Target, an Lrp/AsnC family transcriptional regulator (possibly a single domain) from a Candidatus Bathyarchaeota archaeon: MKFISSQCYLNIGLEAIILVRVSSSFQGNIEKVLKISGVKKVYELTGDIDLLIEVEASSETDLRRIVDEILNIKGVESTDTRVILSRMVK

Starting binder, a 120-residue nanobody: EVQLAESGGGLVEPGGSLRLSCAASGRGVRIFSMGWGRQAPGKQRELVATILNDGSIYYVDSVKGRFTISRDNAKNTVYLQMNSLKPEDTAVYYCNAVFRDRSGVYELSWGQGTQVTVSS

Backbone model:
Amino acid sequence: MKFISSQCYLNIGLEAIILVRVSSSFQGNIEKVLKISGVKKVYELTGDIDLLIEVEASSETDLRRIVDEILNIKGVESTDTRVILSRMVK
Amino acid sequence: EVQLAESGGGLVEPGGSLRLSCAASGRGVRIFSMGWGRQAPGKQRELVATILNDGSIYYVDSVKGRFTISRDNAKNTVYLQMNSLKPEDTAVYYCNAVFRDRSGVYELSWGQGTQVTVSS
Repeated sequence: MKFISSQCYLNIGLEAIILVRVSSSFQGNIEKVLKISGVKKVYELTGDIDLLIEVEASSETDLRRIVDEILNIKGVESTDTRVILSRMVK
Repeated sequence: EVQLAESGGGLVEPGGSLRLSCAASGRGVRIFSMGWGRQAPGKQRELVATILNDGSIYYVDSVKGRFTISRDNAKNTVYLQMNSLKPEDTAVYYCNAVFRDRSGVYELSWGQGTQVTVSS
């Protein structure tokens, strides 16, 4: 059950993180990720997941477009998308 | 955060030339690429030219042979030399930069834009 009001949902759209695994052939392609419309920030990570990508999407269809564009970049092996329910800063 | 300051737009006749420049500034950032995009009325913004830190250069096909991107590393400034301008080049031209900020996060920043108008 969603606890976000319908008015807040309509005004904000969707915020998500996309966890990405890449191969060695991805090298240098962070620039391409950032130029996808809706991509805000890219974090390089240690461990099993290589990138965390923060995105804003206007709809679930728009979020799917972003995921598909990421998957089309040379060296991207897999994605795992998580819609953000709340964000706490500072 | 990176701040971008564009200049060099204007009105020019078909076949003419313009040179755009864009200076980047910011504390605690590392710039990975600089480039240009453009947006014509009623159209989506398109990437025009990009120069990466390793010197690699990319152009959209419609400007190849007519536009030249270059960079002055000492000034953190990128230039776009636009020759043989055509009416379809009319657009607002936006500088962009990909950078790594103080937190180690990669981001893209866009400038405010400079108008280029090609018309007789």

The site centred on a target helix carrying Ile30, Glu31, Lys32, Leu34 and Lys35, and ran through a loop into the strand from Lys40 to Glu44. Numbering is sequential along each chain and follows no antibody scheme. All structures and binding effects were computed, and none was measured.

In the starting nanobody, CDR3 lay along the strand: Val105 and Glu107 touched target Lys41, and Tyr106 formed a backbone hydrogen bond with target Val42. Binder Val98 and Leu108 rested on target Leu34, while framework Leu47 and CDR2 Thr50 met target Lys35. Each mutant was made from the best design so far, called the template, and compared with it.

## Mutant 1: position 98

Val98→Gly in CDR3 made computed binding go down sharply. The valine had packed against target Leu34, whereas the mutant could not be placed on the target with confidence. Glycine removes that hydrophobic side chain and loosens the backbone, and either effect could have contributed.

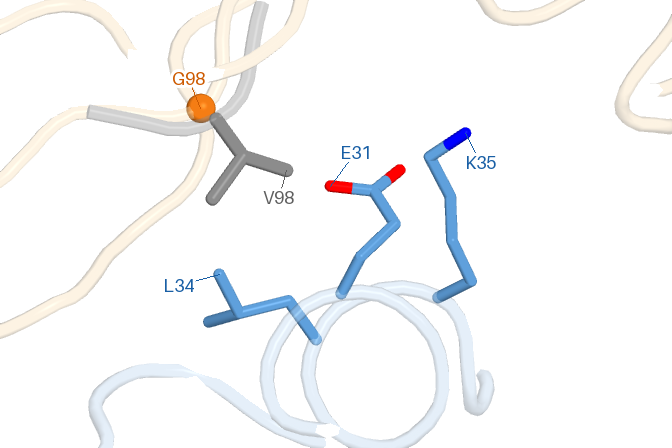
Val98→Gly near target Glu31, Leu34 and Lys35, with the old side chain in gray, the new residue in orange and the target's residues in blue. Here and below, any dashes link polar atoms that lie close in one sampled model; the text follows the consensus of the predictions, so the two can differ.

## Mutant 2: position 96

Asn96→Asp in CDR3 left the ranking essentially unchanged. The asparagine had only grazed target Lys35, and the aspartate formed a salt bridge with it. The cost of stripping water from the charged groups may have cancelled their attraction. The template kept Asn96.

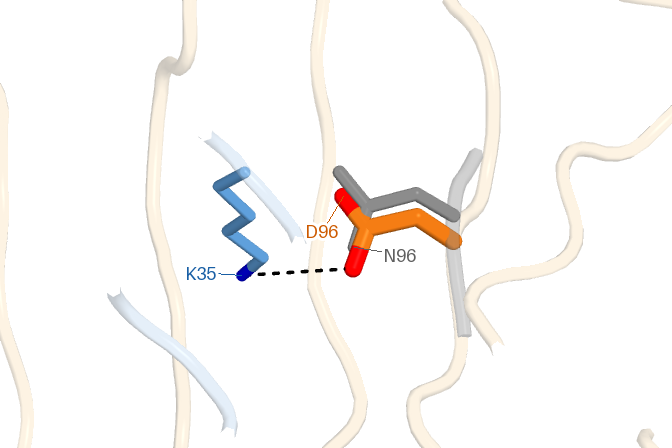
Asn96→Asp beside target Lys35.

## Mutant 3: positions 53 and 102

The double mutant Asn53→Ser/Arg102→Glu was predicted to bind better. In CDR2, Asn53 had made no lasting contact, but Ser53 hydrogen-bonded to target Glu31, with backbone participation as well. Binder Leu52 also settled against that glutamate, and binder Asn96 gained a hydrogen bond to target Lys35. Position 102 in CDR3 had no steady partner before or after. The contacts pointed toward the serine, though neither substitution was tested alone. Both entered the template.

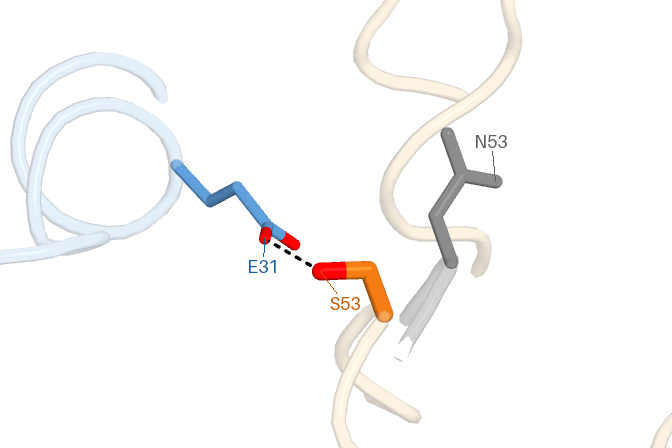
Asn53→Ser beside target Glu31.

## Mutant 4: position 108

The calculation favored Leu108→Ile in CDR3. In the template, the leucine packed on target Leu34, and the isoleucine reached target Lys35 too. Binder Thr50 and Val98 also gained packing on that lysine, and binder Leu52 on target Lys32, although Val98 lost touch with target Glu31. Moving the side-chain branch nearer the backbone apparently improved the fit against the helix. This mutant became the template.

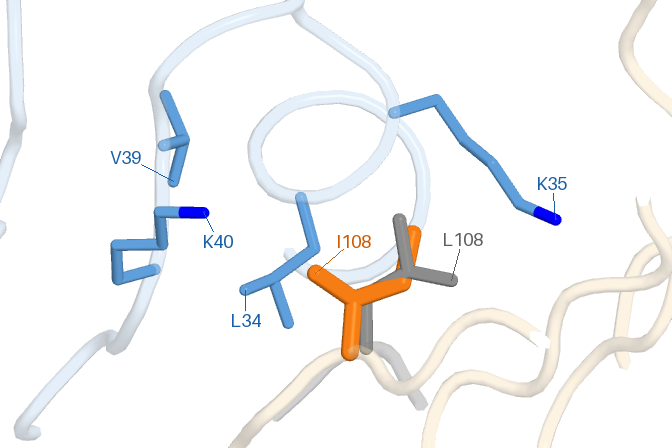
Leu108→Ile among target Leu34, Lys35, Val39 and Lys40.

## Mutant 5: positions 52 and 98

Leu52→Asp/Val98→Ile ranked about level with the template. In CDR2, Leu52 had lain against target Glu31 and Lys32. The aspartate instead formed a salt bridge with target Lys35, but sat close to the like charge of Glu31. Ile98 kept the valine's contacts with target Leu34 and Lys35 and extended to Glu31. Binder Phe32, Ser53 and Asn96 each lost an interaction with the helix, so gains and losses may have balanced. Neither substitution was kept.

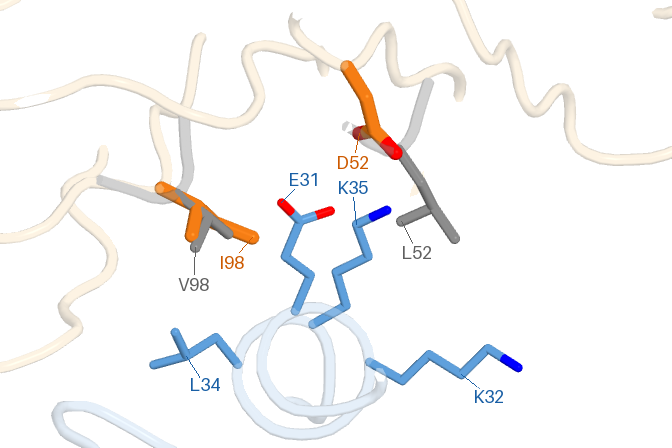
Leu52→Asp/Val98→Ile with target Glu31, Lys32, Leu34 and Lys35.

## Mutant 6: position 98

On its own, Val98→Ile was predicted to bind worse. The larger side chain again added target Glu31 to its contacts, but packing disappeared between binder Phe32 and target Glu31, binder Leu52 and target Lys32, and binder Tyr106 and target Leu34. The extra carbon probably nudged the helix away from these neighbours. By comparison, Asp52 seemed to have offset this penalty in mutant 5. Val98 stayed.

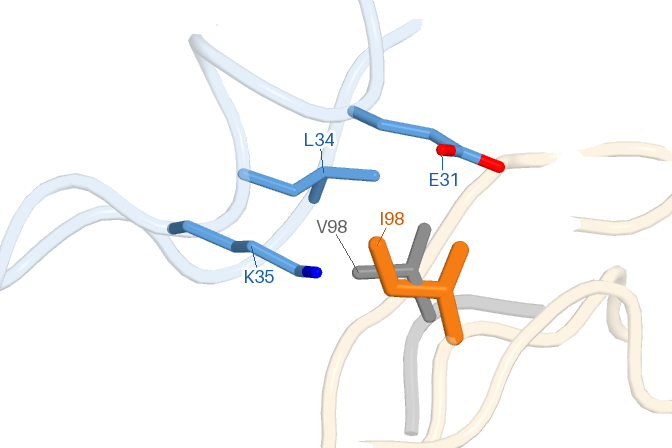
Val98→Ile against target Glu31, Leu34 and Lys35.

## Mutant 7: positions 53 and 107

Computed binding went down with Ser53→Tyr/Glu107→Asn. Tyr53 lost the serine's hydrogen bonding to target Glu31 and found no stable replacement. In CDR3, Asn107 still packed on target Lys41, but without the glutamate's complementary charge. Binder Phe32, Thr50 and Leu52 lost packing on the helix, and new contacts elsewhere, including binder Ser33 with target Glu31 and binder Gln44 with target Arg65, evidently did not compensate. Either substitution could have been responsible, and both were dropped.

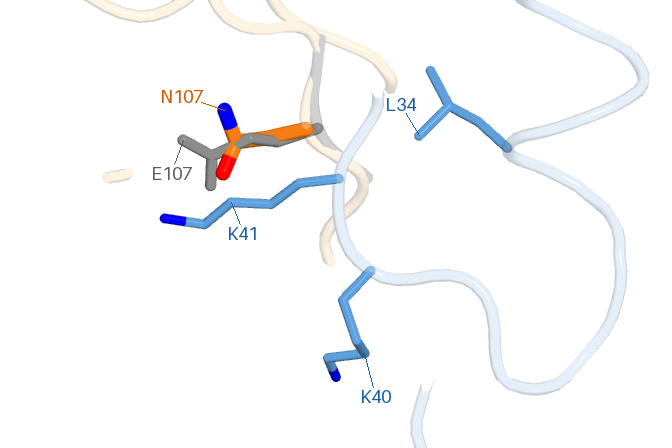
Glu107→Asn near target Leu34, Lys40 and Lys41.

## Mutant 8: position 98

Val98→Phe was strongly disfavored by the calculation. Where valine had fitted against target Leu34 and Lys35, phenylalanine gave no reliable model of the complex. Together with the glycine and isoleucine results, this suggested a tight space that needed filling but had little room beyond a valine.

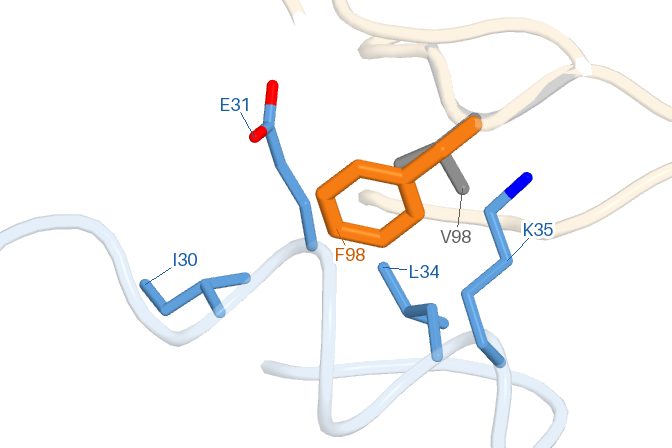
Val98→Phe laid onto the earlier design's pose, with target Ile30, Glu31, Leu34 and Lys35.

## Mutant 9: positions 32 and 98

With Phe32→Leu/Val98→Ile, predicted binding held steady. In CDR1, Phe32 had packed on target Glu31, which the leucine only brushed. Ile98 reached that glutamate, while binder Leu52 again lost target Lys32 and binder Tyr106 lost target Leu34. Since Ile98 alone had ranked worse, Leu32 appeared to make up the difference. The template was unchanged.

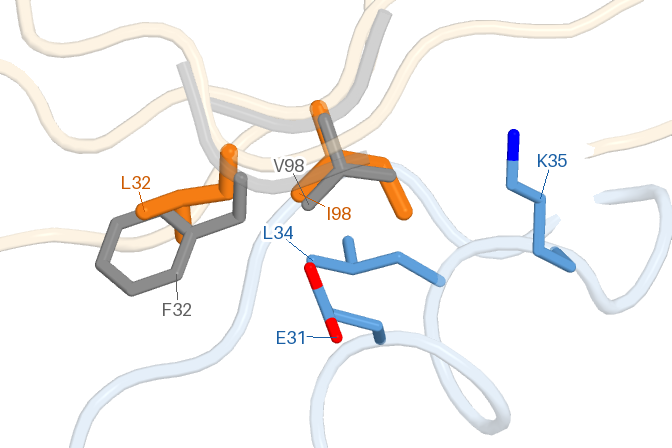
Phe32→Leu/Val98→Ile near target Glu31, Leu34 and Lys35.

## Mutant 10: position 32

The single substitution Phe32→Leu ranked better. Leucine packed on target Glu31 just as phenylalanine had, so the contacts did not explain the gain. A smaller, more flexible side chain may simply have sat more comfortably there. Leu32 joined the template.

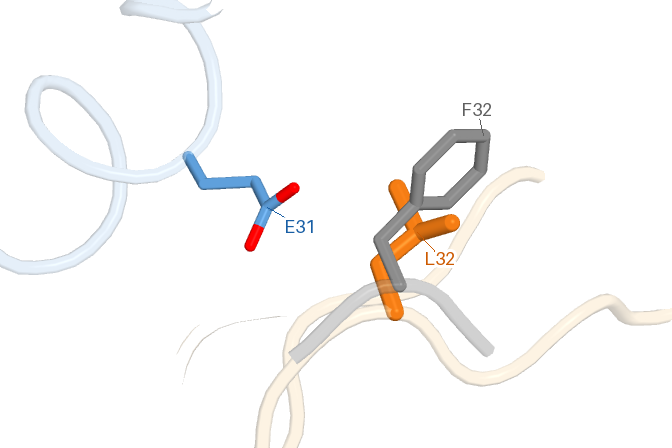
Phe32→Leu against target Glu31.

## Mutant 11: position 33

Ser33→Asp in CDR1 lowered computed binding. The serine had hydrogen-bonded to target Lys35. The aspartate did not pair with that lysine and ended up near the negative charge of target Glu31. Binder Leu32, Thr50 and Leu52 all lost packing on the helix, consistent with repulsion disturbing the surrounding fit. Ser33 was retained.

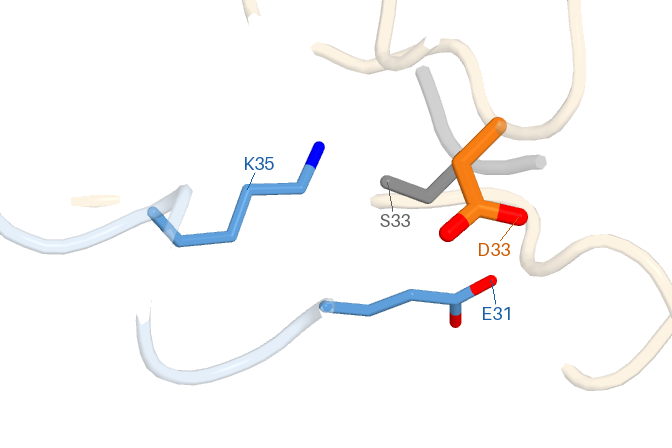
Ser33→Asp with target Glu31 and Lys35.

## Mutant 12: position 33

The calculation made little distinction between Ser33→Gly and the template. Glycine gave up the hydrogen bond to target Lys35 but made a backbone hydrogen bond to target Glu31. Binder Leu52 gained packing on Glu31, while binder Val98 lost it on Lys35. The serine hydroxyl thus looked dispensable, suggesting that aspartate's problem had been its charge or size. Glycine was not adopted.

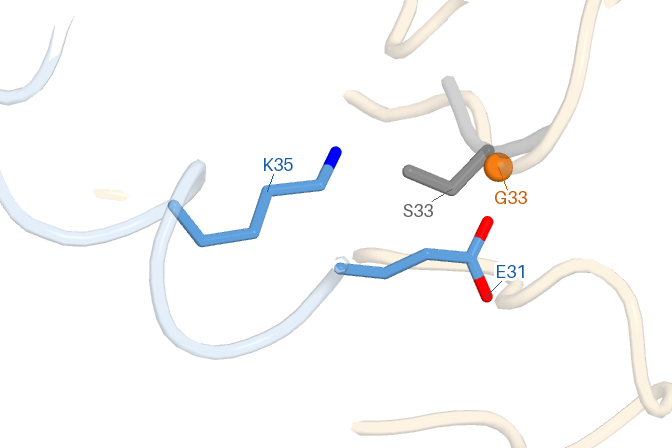
Ser33→Gly with target Glu31 and Lys35.

## Mutant 13: position 102

Glu102→Ser had no clear effect on computed binding. Neither residue engaged the target steadily, so a negative charge at this CDR3 position seemed unnecessary. That fitted with Ser53 having driven the gain in mutant 3, without proving it. Glu102 remained.

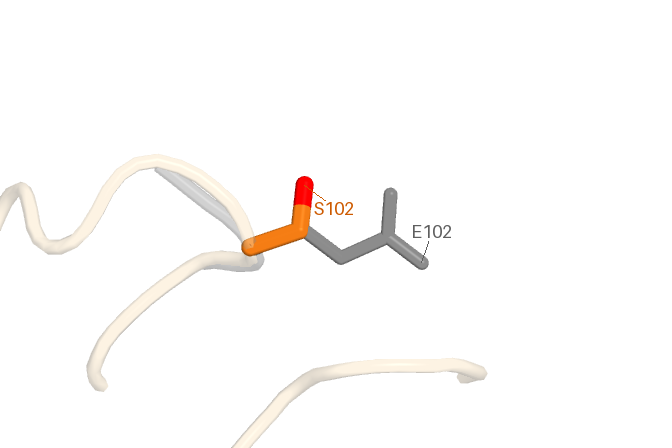
Glu102→Ser, with no target residue close enough to be drawn.

## Mutant 14: position 35

Gly35→Gln in CDR1 was predicted to bind far worse. The binder's glycine had made only glancing contact with target Lys35, and with glutamine no dependable binding geometry emerged. The added side chain may have occupied room needed by the lysine or by neighbouring binder residues. The template kept its glycine.

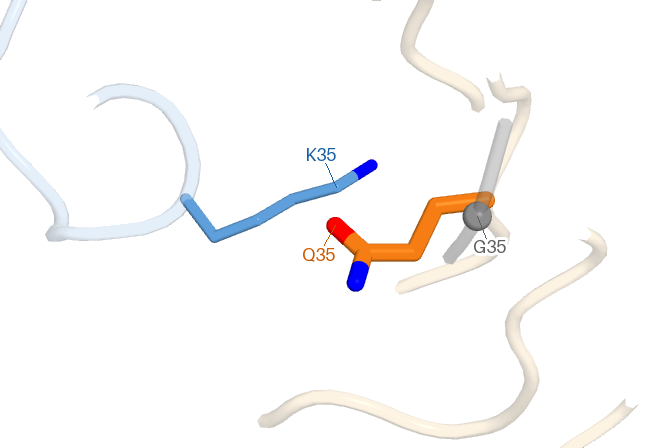
Binder Gly35→Gln near target Lys35.

## Mutant 15: position 106

Tyr106→Leu in CDR3 ranked worse. Leucine preserved the backbone hydrogen bond with target Val42 and the packing on target Ile30 and Leu34, but lost the tyrosine's contact with target Glu44. Binder Arg100 formed a salt bridge with that glutamate, apparently too little to replace the ring's broad surface. Tyr106 stayed.

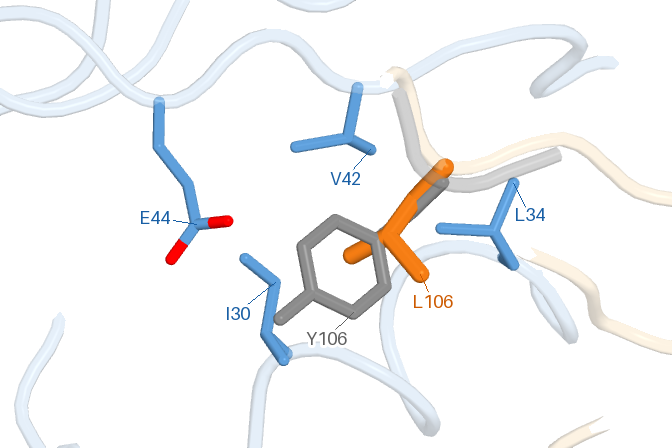
Tyr106→Leu among target Ile30, Leu34, Val42 and Glu44.

## Mutant 16: position 106

Tyr106→Phe was predicted to bind about as well as the template. Phenylalanine lost contact with target Leu34, but still spanned target Ile30 and Glu44 and kept the backbone bond to target Val42. Set beside the leucine result, this implied that the aromatic ring mattered more than the hydroxyl. The substitution was not carried forward.

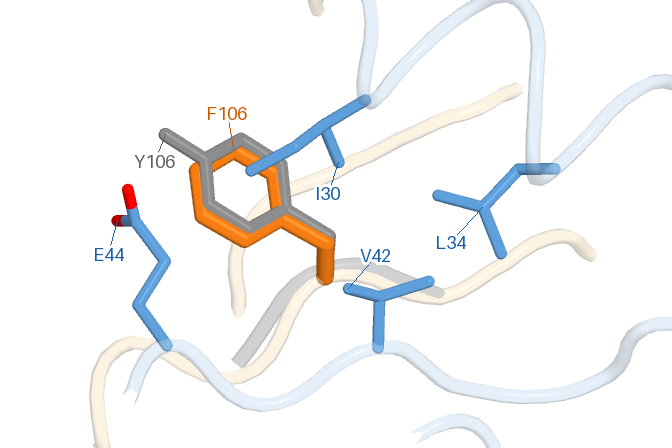
Tyr106→Phe among target Ile30, Leu34, Val42 and Glu44.

## Mutant 17: positions 52 and 98

Leu52→Asp/Val98→Ile, now on the Leu32 template, ranked neither better nor worse. Position 52 traded packing on target Lys32 for a salt bridge with target Lys35, again close to target Glu31, which Ile98 also reached. Binder Thr50 gained a hydrogen bond to Lys35 while binder Ser33 and Asn96 lost theirs, and binder Leu32 came off Glu31. The lysine seemed to have exchanged partners without net benefit, and the template stood.

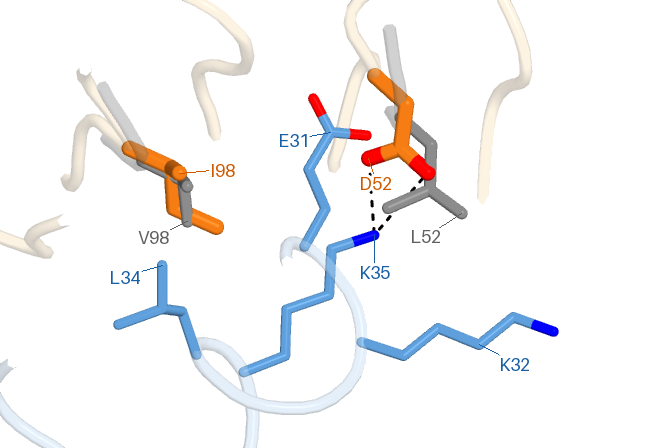
Leu52→Asp/Val98→Ile with target Glu31, Lys32, Leu34 and Lys35.

## The resulting design

The best design was mutant 10, carrying Phe32→Leu/Asn53→Ser/Arg102→Glu/Leu108→Ile: EVQLAESGGGLVEPGGSLRLSCAASGRGVRILSMGWGRQAPGKQRELVATILSDGSIYYVDSVKGRFTISRDNAKNTVYLQMNSLKPEDTAVYYCNAVFRDESGVYEISWGQGTQVTVSS

It was predicted to bind far better than the starting nanobody, and its interface was modelled with confidence.

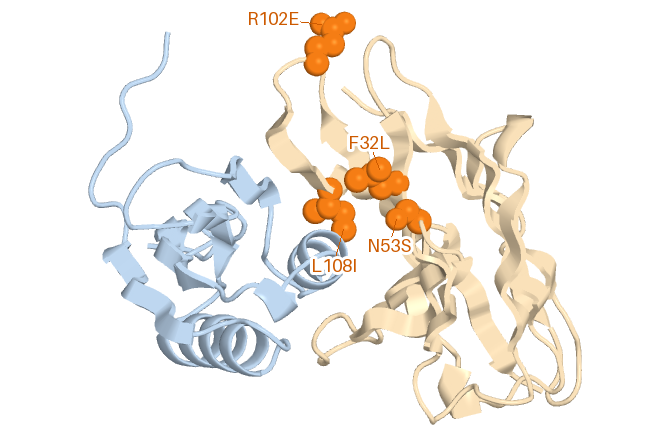
The whole final complex, with the target in pale blue, the binder in pale orange and the side chains that differ from the start as orange spheres.

## What the target wants from a binder

The predictions favored a CDR3 that paired with the target strand while covering target Leu34. In the final model, binder Tyr106 and Ile108 made backbone hydrogen bonds with target Val42 and Lys40, and binder Val105 and Glu107 packed on target Lys41. The preferred side chains were an aromatic ring at 106, isoleucine over leucine at 108, and valine at 98, where both glycine and larger residues ranked worse.

Around target Glu31 and Lys35, the calculation favored modest, uncharged binder residues: leucine over phenylalanine at 32, serine or glycine at 33, glycine at 35 and, on evidence from double mutants only, serine at 53. Binder position 102 appeared to matter little. New salt bridges to target Lys35 never came with a better ranking. The changes to avoid were aspartate at binder position 33, next to target Glu31, and added bulk at binder positions 35 and 98.